The target was a DUF6968 domain-containing protein from Corynebacterium.

Target sequence: MSEHRVIAQRTYRDDEGEFTVGLRAPYQDGNDWICEIFTEGLDAGNLSVGGIDALQSIRLAVDMLDALIKTRPSAEAYGITGRF

Starting minibinder: MKIEIERKGNIIYVYANASPNEPYVLGGRIEIDLKEKTMRARAYYSGSEDFKEFAEEFIKEILRIKKKYGLKLVSRRRRSQ

Co-folded model of the target and the binder:
Amino acid sequence: MSEHRVIAQRTYRDDEGEFTVGLRAPYQDGNDWICEIFTEGLDAGNLSVGGIDALQSIRLAVDMLDALIKTRPSAEAYGITGRF
Amino acid sequence: MKIEIERKGNIIYVYANASPNEPYVLGGRIEIDLKEKTMRARAYYSGSEDFKEFAEEFIKEILRIKKKYGLKLVSRRRRSQ
């Protein structure tokens, strides 16, 4: 089974380097809609969030991303223009 | 955030409630695979009023467990399908 497609991401930079966080296309798992969160350059790995529909799963995943980013308080968004 | 722990073989399940006022409502789950040295984490919408506060506490717990036991946080189990 392949990974679900990335639908959004943002790269940050802080005094430890660059890291990217993002989320993948929601999918159903039973009665839950699952939105997977990925990270690169953070020693945090991947996790997921379940919602009652796809849109809610994305909203909640963004809240989880915000919580992850807060663990790196000096991080600033980097390279977030159009197509890069 | 209240934590319940259950072990089934090589898997440890850590259950976090969604809110102190609703301790029986699941807010998140962490699965620790002792054999593969991996963990999975999933948060759920529970009807709780402030998912953002839960998310911050849950993320802290995830990172604490990951660091303490040297685990890799993965999106899928690595065992056979």

Every structure and binding outcome here is a computational prediction, and none was measured in an assay.

The first step put leucine in place of the binder's Lys52 and methionine in place of Ile59, both on its helix. For this pair, predicted binding held steady. Leu52 met the target's Asp63 as lysine had. Met59 kept isoleucine's hydrophobic partners, target Met64, Ala67 and Leu68, and added Leu47, which the binder's Leu73 gave up. The starting design remained the parent.

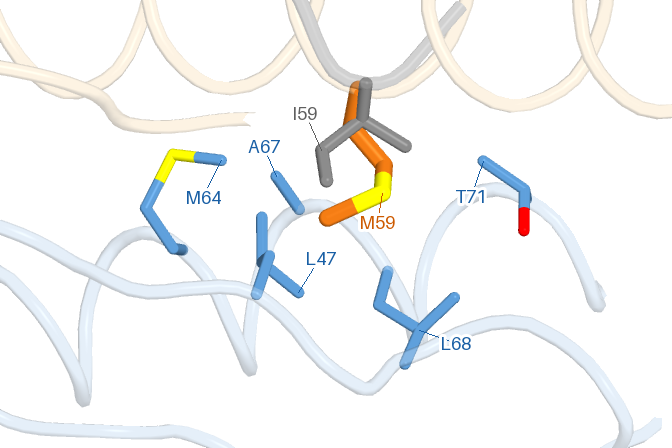
Methionine (orange) in place of Ile59 (gray), with target Leu47, Met64, Ala67 and Leu68 in blue. Each close-up shows one of several predicted models, with close polar atoms joined by dashes; the description keeps to bonds found in a majority of the models.

Next came leucine in place of Phe51, lysine in place of Glu56, alanine in place of Leu63 and histidine in place of Arg76. These likely made a looser binder than the parent and were dropped. Along the helix, Leu51 kept target Leu60 but lost Asp63 and Met64, the charge reversal at 56 broke a salt bridge to target Lys70, and Ala63 no longer reached target Ala44 or Thr71. Any of these losses could have mattered.

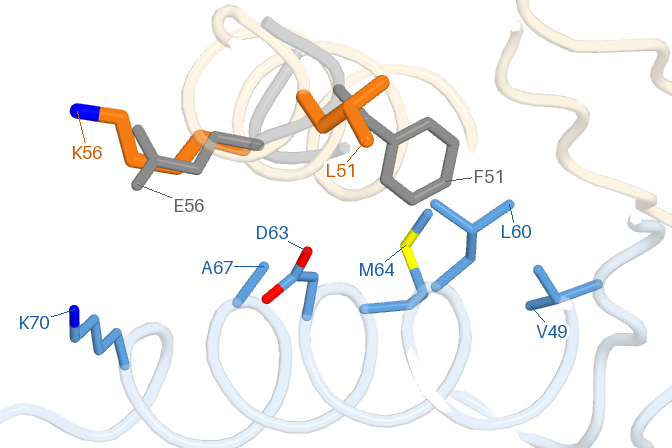
Leucine in place of Phe51 and lysine in place of Glu56, with target Leu60, Met64 and Lys70.

The third step tried valine in place of Ile5, asparagine in place of Tyr45, methionine in place of Leu73 and isoleucine in place of Arg77. The modeled complex suggested tighter binding, and this became the parent. On the binder's fourth strand, Asn45 kept the backbone pairing with target Gly50 and added a hydrogen bond with Gln56. In the loop, Met73 traded a hydrogen bond with target Asn46 for one with Asp43. The other two made little or no contact, though no edit can be credited alone.

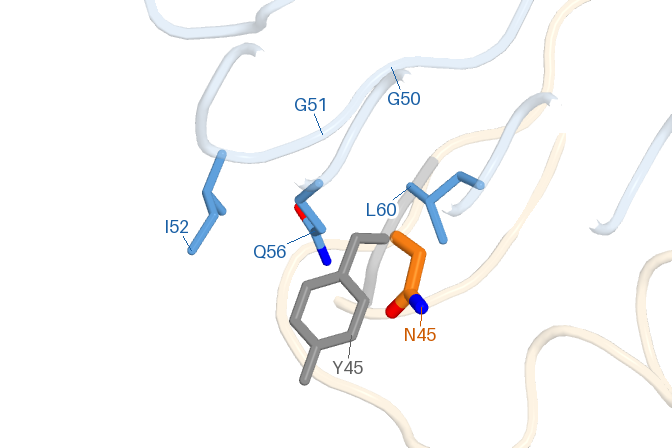
Asparagine in place of Tyr45, with target Gly50, Gln56 and Leu60.

Introduced into this parent, asparagine in place of Ala43, arginine in place of Tyr44, glutamate in place of Lys66 and serine in place of Met73 produced a large predicted loss in binding. The binder shifted, and its residue 43 lost the backbone hydrogen bonds to target Ser48 and Gly50. Glu66, now negative, could not keep lysine's salt bridge with target Asp43. The edits were discarded.

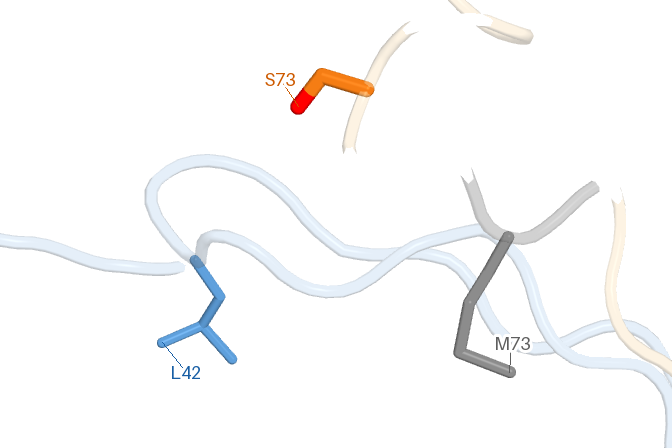
Serine in place of Met73, with target Leu42 and the old binder overlaid on the new pose.

The fifth step put valine in place of Ile32 and tyrosine in place of Leu63. For these edits, predicted binding was higher, and both were carried forward. Tyr63 rested against target Thr71 as leucine had, while Val32, on the third strand, had no lasting target contact. The binder's Ile62 newly reached target Leu47, so the helix may have settled more snugly.

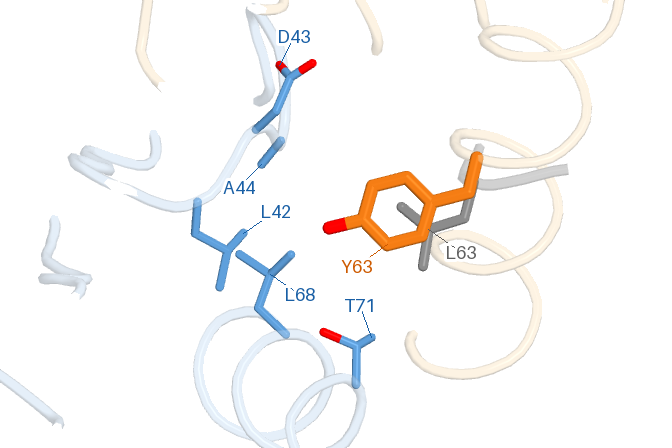
Tyrosine in place of Leu63, with target Ala44, Leu68 and Thr71.

Asparagine in place of Ser46, with phenylalanine in place of Ala55, likely made the binder looser than the parent, and neither was kept. Ala55 had sat against target Met64. The ring reached Asp63 too, but the binder's Asn45 lost its hydrogen bonds to the target and Phe51 left target Leu60. Extra bulk here may have pushed neighboring contacts apart.

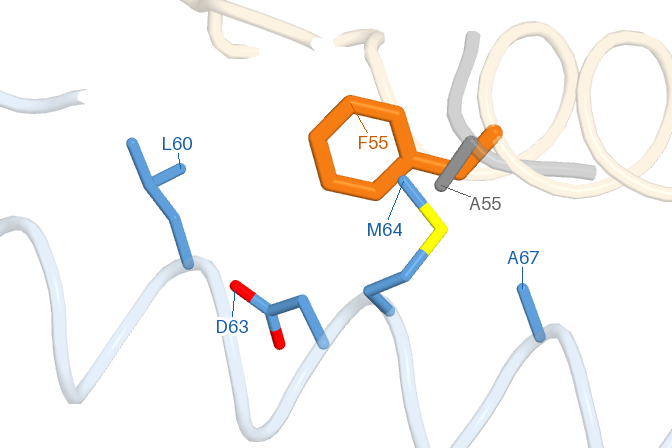
Phenylalanine in place of Ala55, with target Asp63 and Met64.

The seventh step tried phenylalanine in place of Ile59 and serine in place of Ile77. The modeled complex suggested much looser binding, so the parent stayed. Phe59 added target Leu47 while the binder's Ile62 lost it, and position 77 remained off the interface. Since flexible methionine had been tolerated at 59, a rigid ring may have fitted poorly, though the contacts hardly explain so large a drop.

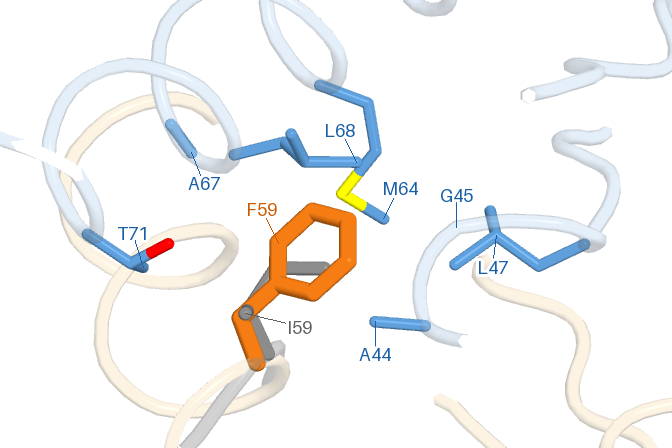
Phenylalanine in place of Ile59, with target Leu47, Met64, Ala67 and Leu68.

Introduced into the parent, aspartate in place of Arg42 and tryptophan in place of Phe58 produced a steep fall in predicted binding and were rejected. Arg42 had stretched from the fourth strand across target Ile34, Ser48 and Val49, forming a salt bridge with Asp29. Short, negative aspartate kept only Ser48, and the binder moved. Trp58 merely grazed target Met64.

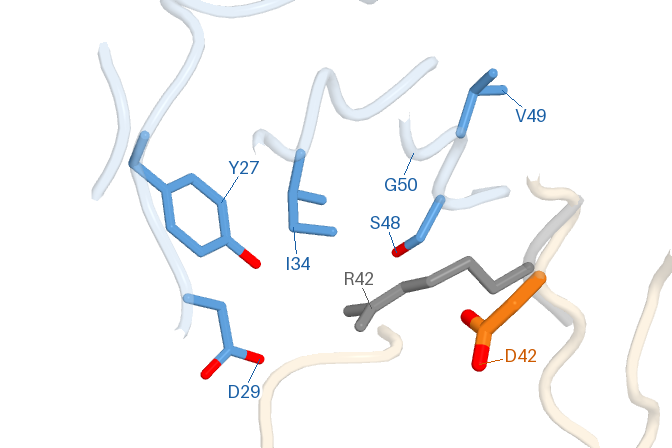
Aspartate in place of Arg42, with target Asp29, Ile34 and Ser48.

The ninth step combined tyrosine in place of Arg42, valine in place of Ser46, asparagine in place of Val74 and glutamate in place of Arg76. For this set, computed binding was lower, and the parent stood. Uncharged Tyr42 touched target Ser48 but could not replace the salt bridge to Asp29. Asn74 also lost a backbone hydrogen bond with target Asp43, so the cost may have been shared.

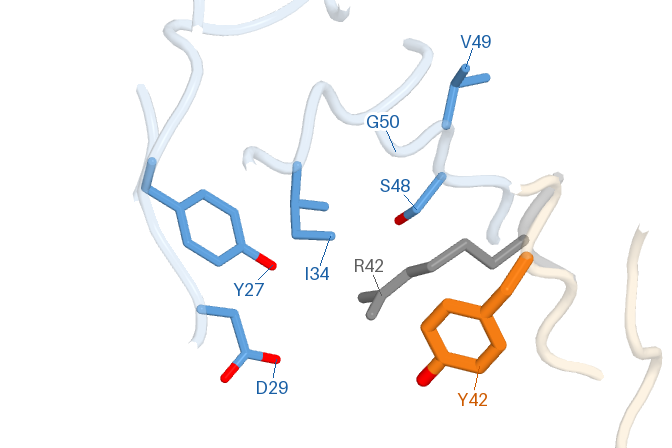
Tyrosine in place of Arg42, with target Asp29, Ile34 and Ser48.

Lysine in place of Tyr44 and asparagine in place of Ile77 likely left the binder neither tighter nor looser, and were not adopted. Lys44 gained a salt bridge with target Asp32 but lost tyrosine's contact with Gly50, while Asn77 stayed clear of the target. Pairing charges means pulling them partly out of water, which may have offset the gain.

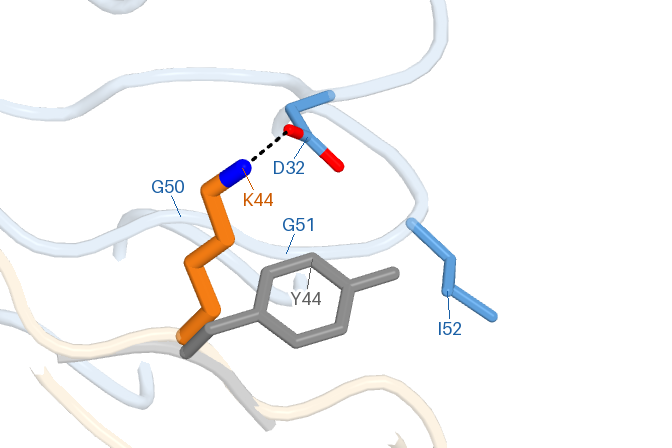
Lysine in place of Tyr44, with target Asp32 and Gly50.

Then came phenylalanine in place of Asn45 and serine in place of Arg76. The model pointed to far looser binding than the parent's, and both were dropped. Phe45 still paired with target Gly50 but lost the hydrogen bond with Gln56, and the binder shifted. Ser76 found a hydrogen bond to target Glu36. Together with the third step, this hinted that position 45 suited a small polar side chain better than a ring.

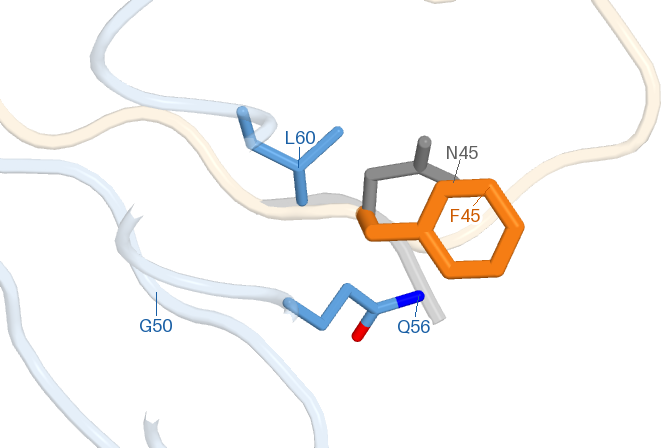
Phenylalanine in place of Asn45, with target Gly50, Gln56 and Leu60.

The twelfth step brought histidine in place of Phe51, tyrosine in place of both Lys52 and Phe58, and glutamate in place of Met73. Added to the parent, they produced a predicted loss in binding and were set aside. His51 hydrogen-bonded to target Arg59 but abandoned Leu60, Asp63 and Met64. Tyr58 sat more firmly against target Leu47 and Met64, apparently without making up the difference.

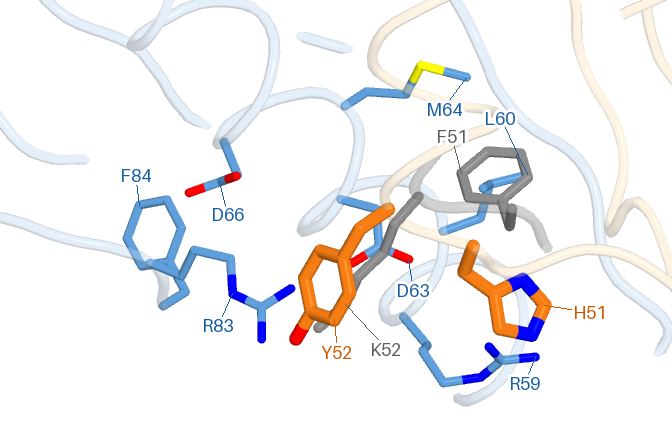
Histidine in place of Phe51 and tyrosine in place of Lys52, with target Arg59, Leu60 and Asp63.

For phenylalanine in place of Ala41, lysine in place of Arg42, asparagine in place of Ala43 and arginine in place of Glu56, predicted binding was far lower. Despite its charge, Lys42 only brushed target Asp29, and Arg56 forfeited the salt bridge to target Lys70. The binder shifted and lost part of its backbone pairing with target Ser48 and Gly50, perhaps because larger residues had replaced the strand's alanines. None was kept.

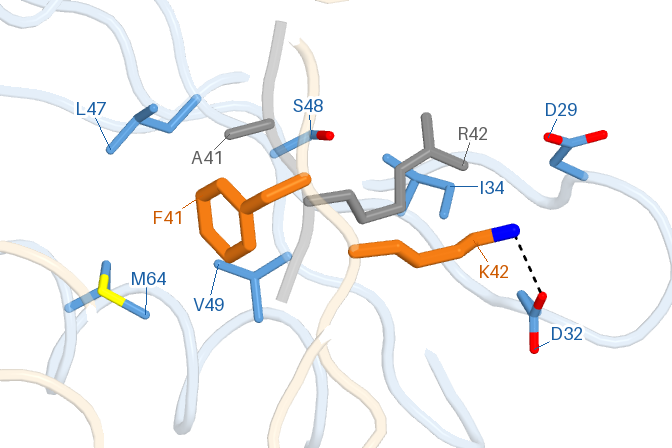
Lysine in place of Arg42 and phenylalanine in place of Ala41, with target Asp29, Leu47 and Ser48.

Phenylalanine in place of both Tyr63 and Met73 likely made the binder no tighter or looser, leaving the parent unchanged. Phe63 kept target Thr71 and added Leu68, suggesting that tyrosine's hydroxyl was dispensable. Phe73 spread from target Gly45 onto Asp43 and Ala44 without evident benefit.

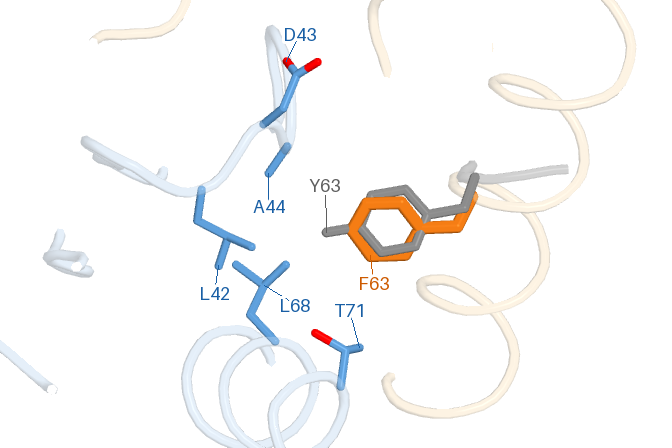
Phenylalanine in place of Tyr63, with target Leu68 and Thr71.

The fifteenth step tried asparagine in place of Met39 and lysine in place of Arg76. The modeled complex suggested no change in binding, and neither was retained. Where Met39 had skimmed the target, Asn39 hydrogen-bonded to the backbone of Ala44 and Asn46. However, the binder's Ile62 left target Leu47, possibly canceling that gain. Lys76 lost only faint contacts.

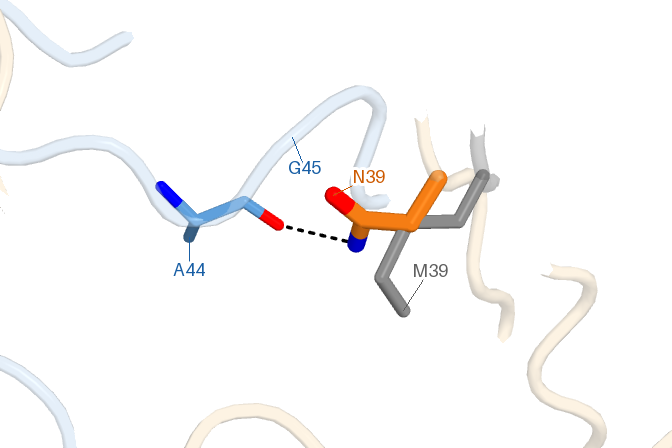
Asparagine in place of Met39, with target Ala44 and Gly45.

Introduced into the parent, phenylalanine in place of Ala43 and glutamate in place of Lys66 produced a large loss in computed binding and were rejected. As in the fourth step, the binder moved, losing residue 43's backbone bonds to target Ser48 and Gly50 and residue 66's salt bridge to target Asp43. Crowding and charge repulsion were both plausible causes, but neither was tested alone.

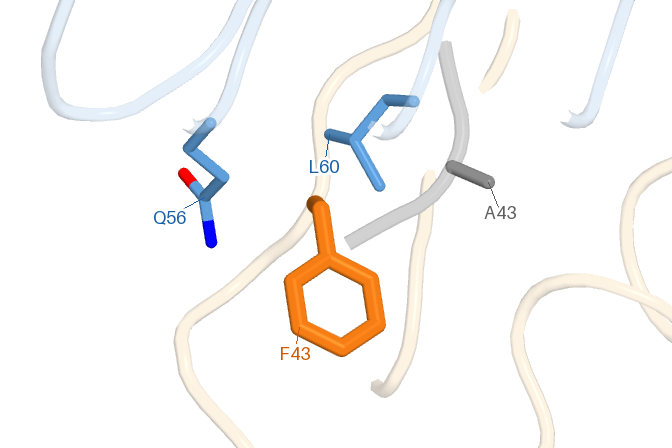
Phenylalanine in place of Ala43, with target Gln56 and Leu60 and the old binder overlaid on the new pose.

The best design came from the fifth step and was predicted to bind far better than the start. It carried Val5, Val32, Asn45, Tyr63, Met73 and Ile77.

Final sequence: MKIEVERKGNIIYVYANASPNEPYVLGGRIEVDLKEKTMRARAYNSGSEDFKEFAEEFIKEIYRIKKKYGLKMVSRIRRSQ

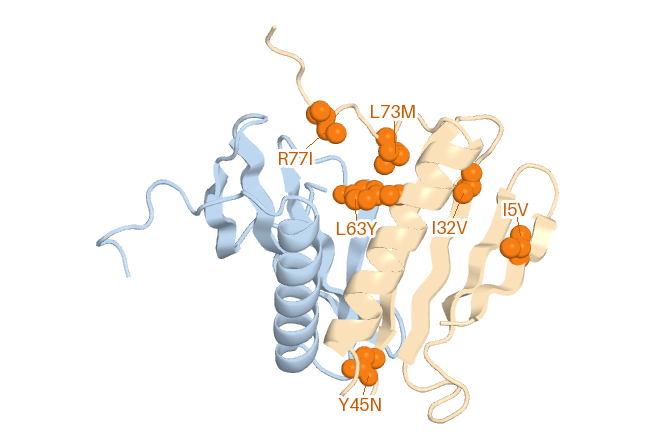
The final complex, with the target pale blue, the binder pale orange and side chains changed from the start as orange spheres.

The predictions favored a binder whose fourth strand paired, backbone to backbone, with target Asn46, Ser48 and Gly50. That strand did best with small alanines at 41 and 43, a long, positive arginine at 42 reaching target Asp29, and a compact, polar asparagine at 45.

On the binder's helix, they favored covering the target's hydrophobic Leu47, Leu60, Met64, Ala67 and Leu68 with Phe51, a small Ala55 and aliphatic side chains at 59 and 62. An aromatic residue at 63 met target Thr71, while Glu56 and Lys66 supplied opposite charges for target Lys70 and Asp43.

Because edits always came in groups, these preferences are inferences. The models argued against bulk at binder positions 41, 43 and 55, rings at 45 and 59, replacing Arg42 or Phe51, and reversing the charge at 56 or 66.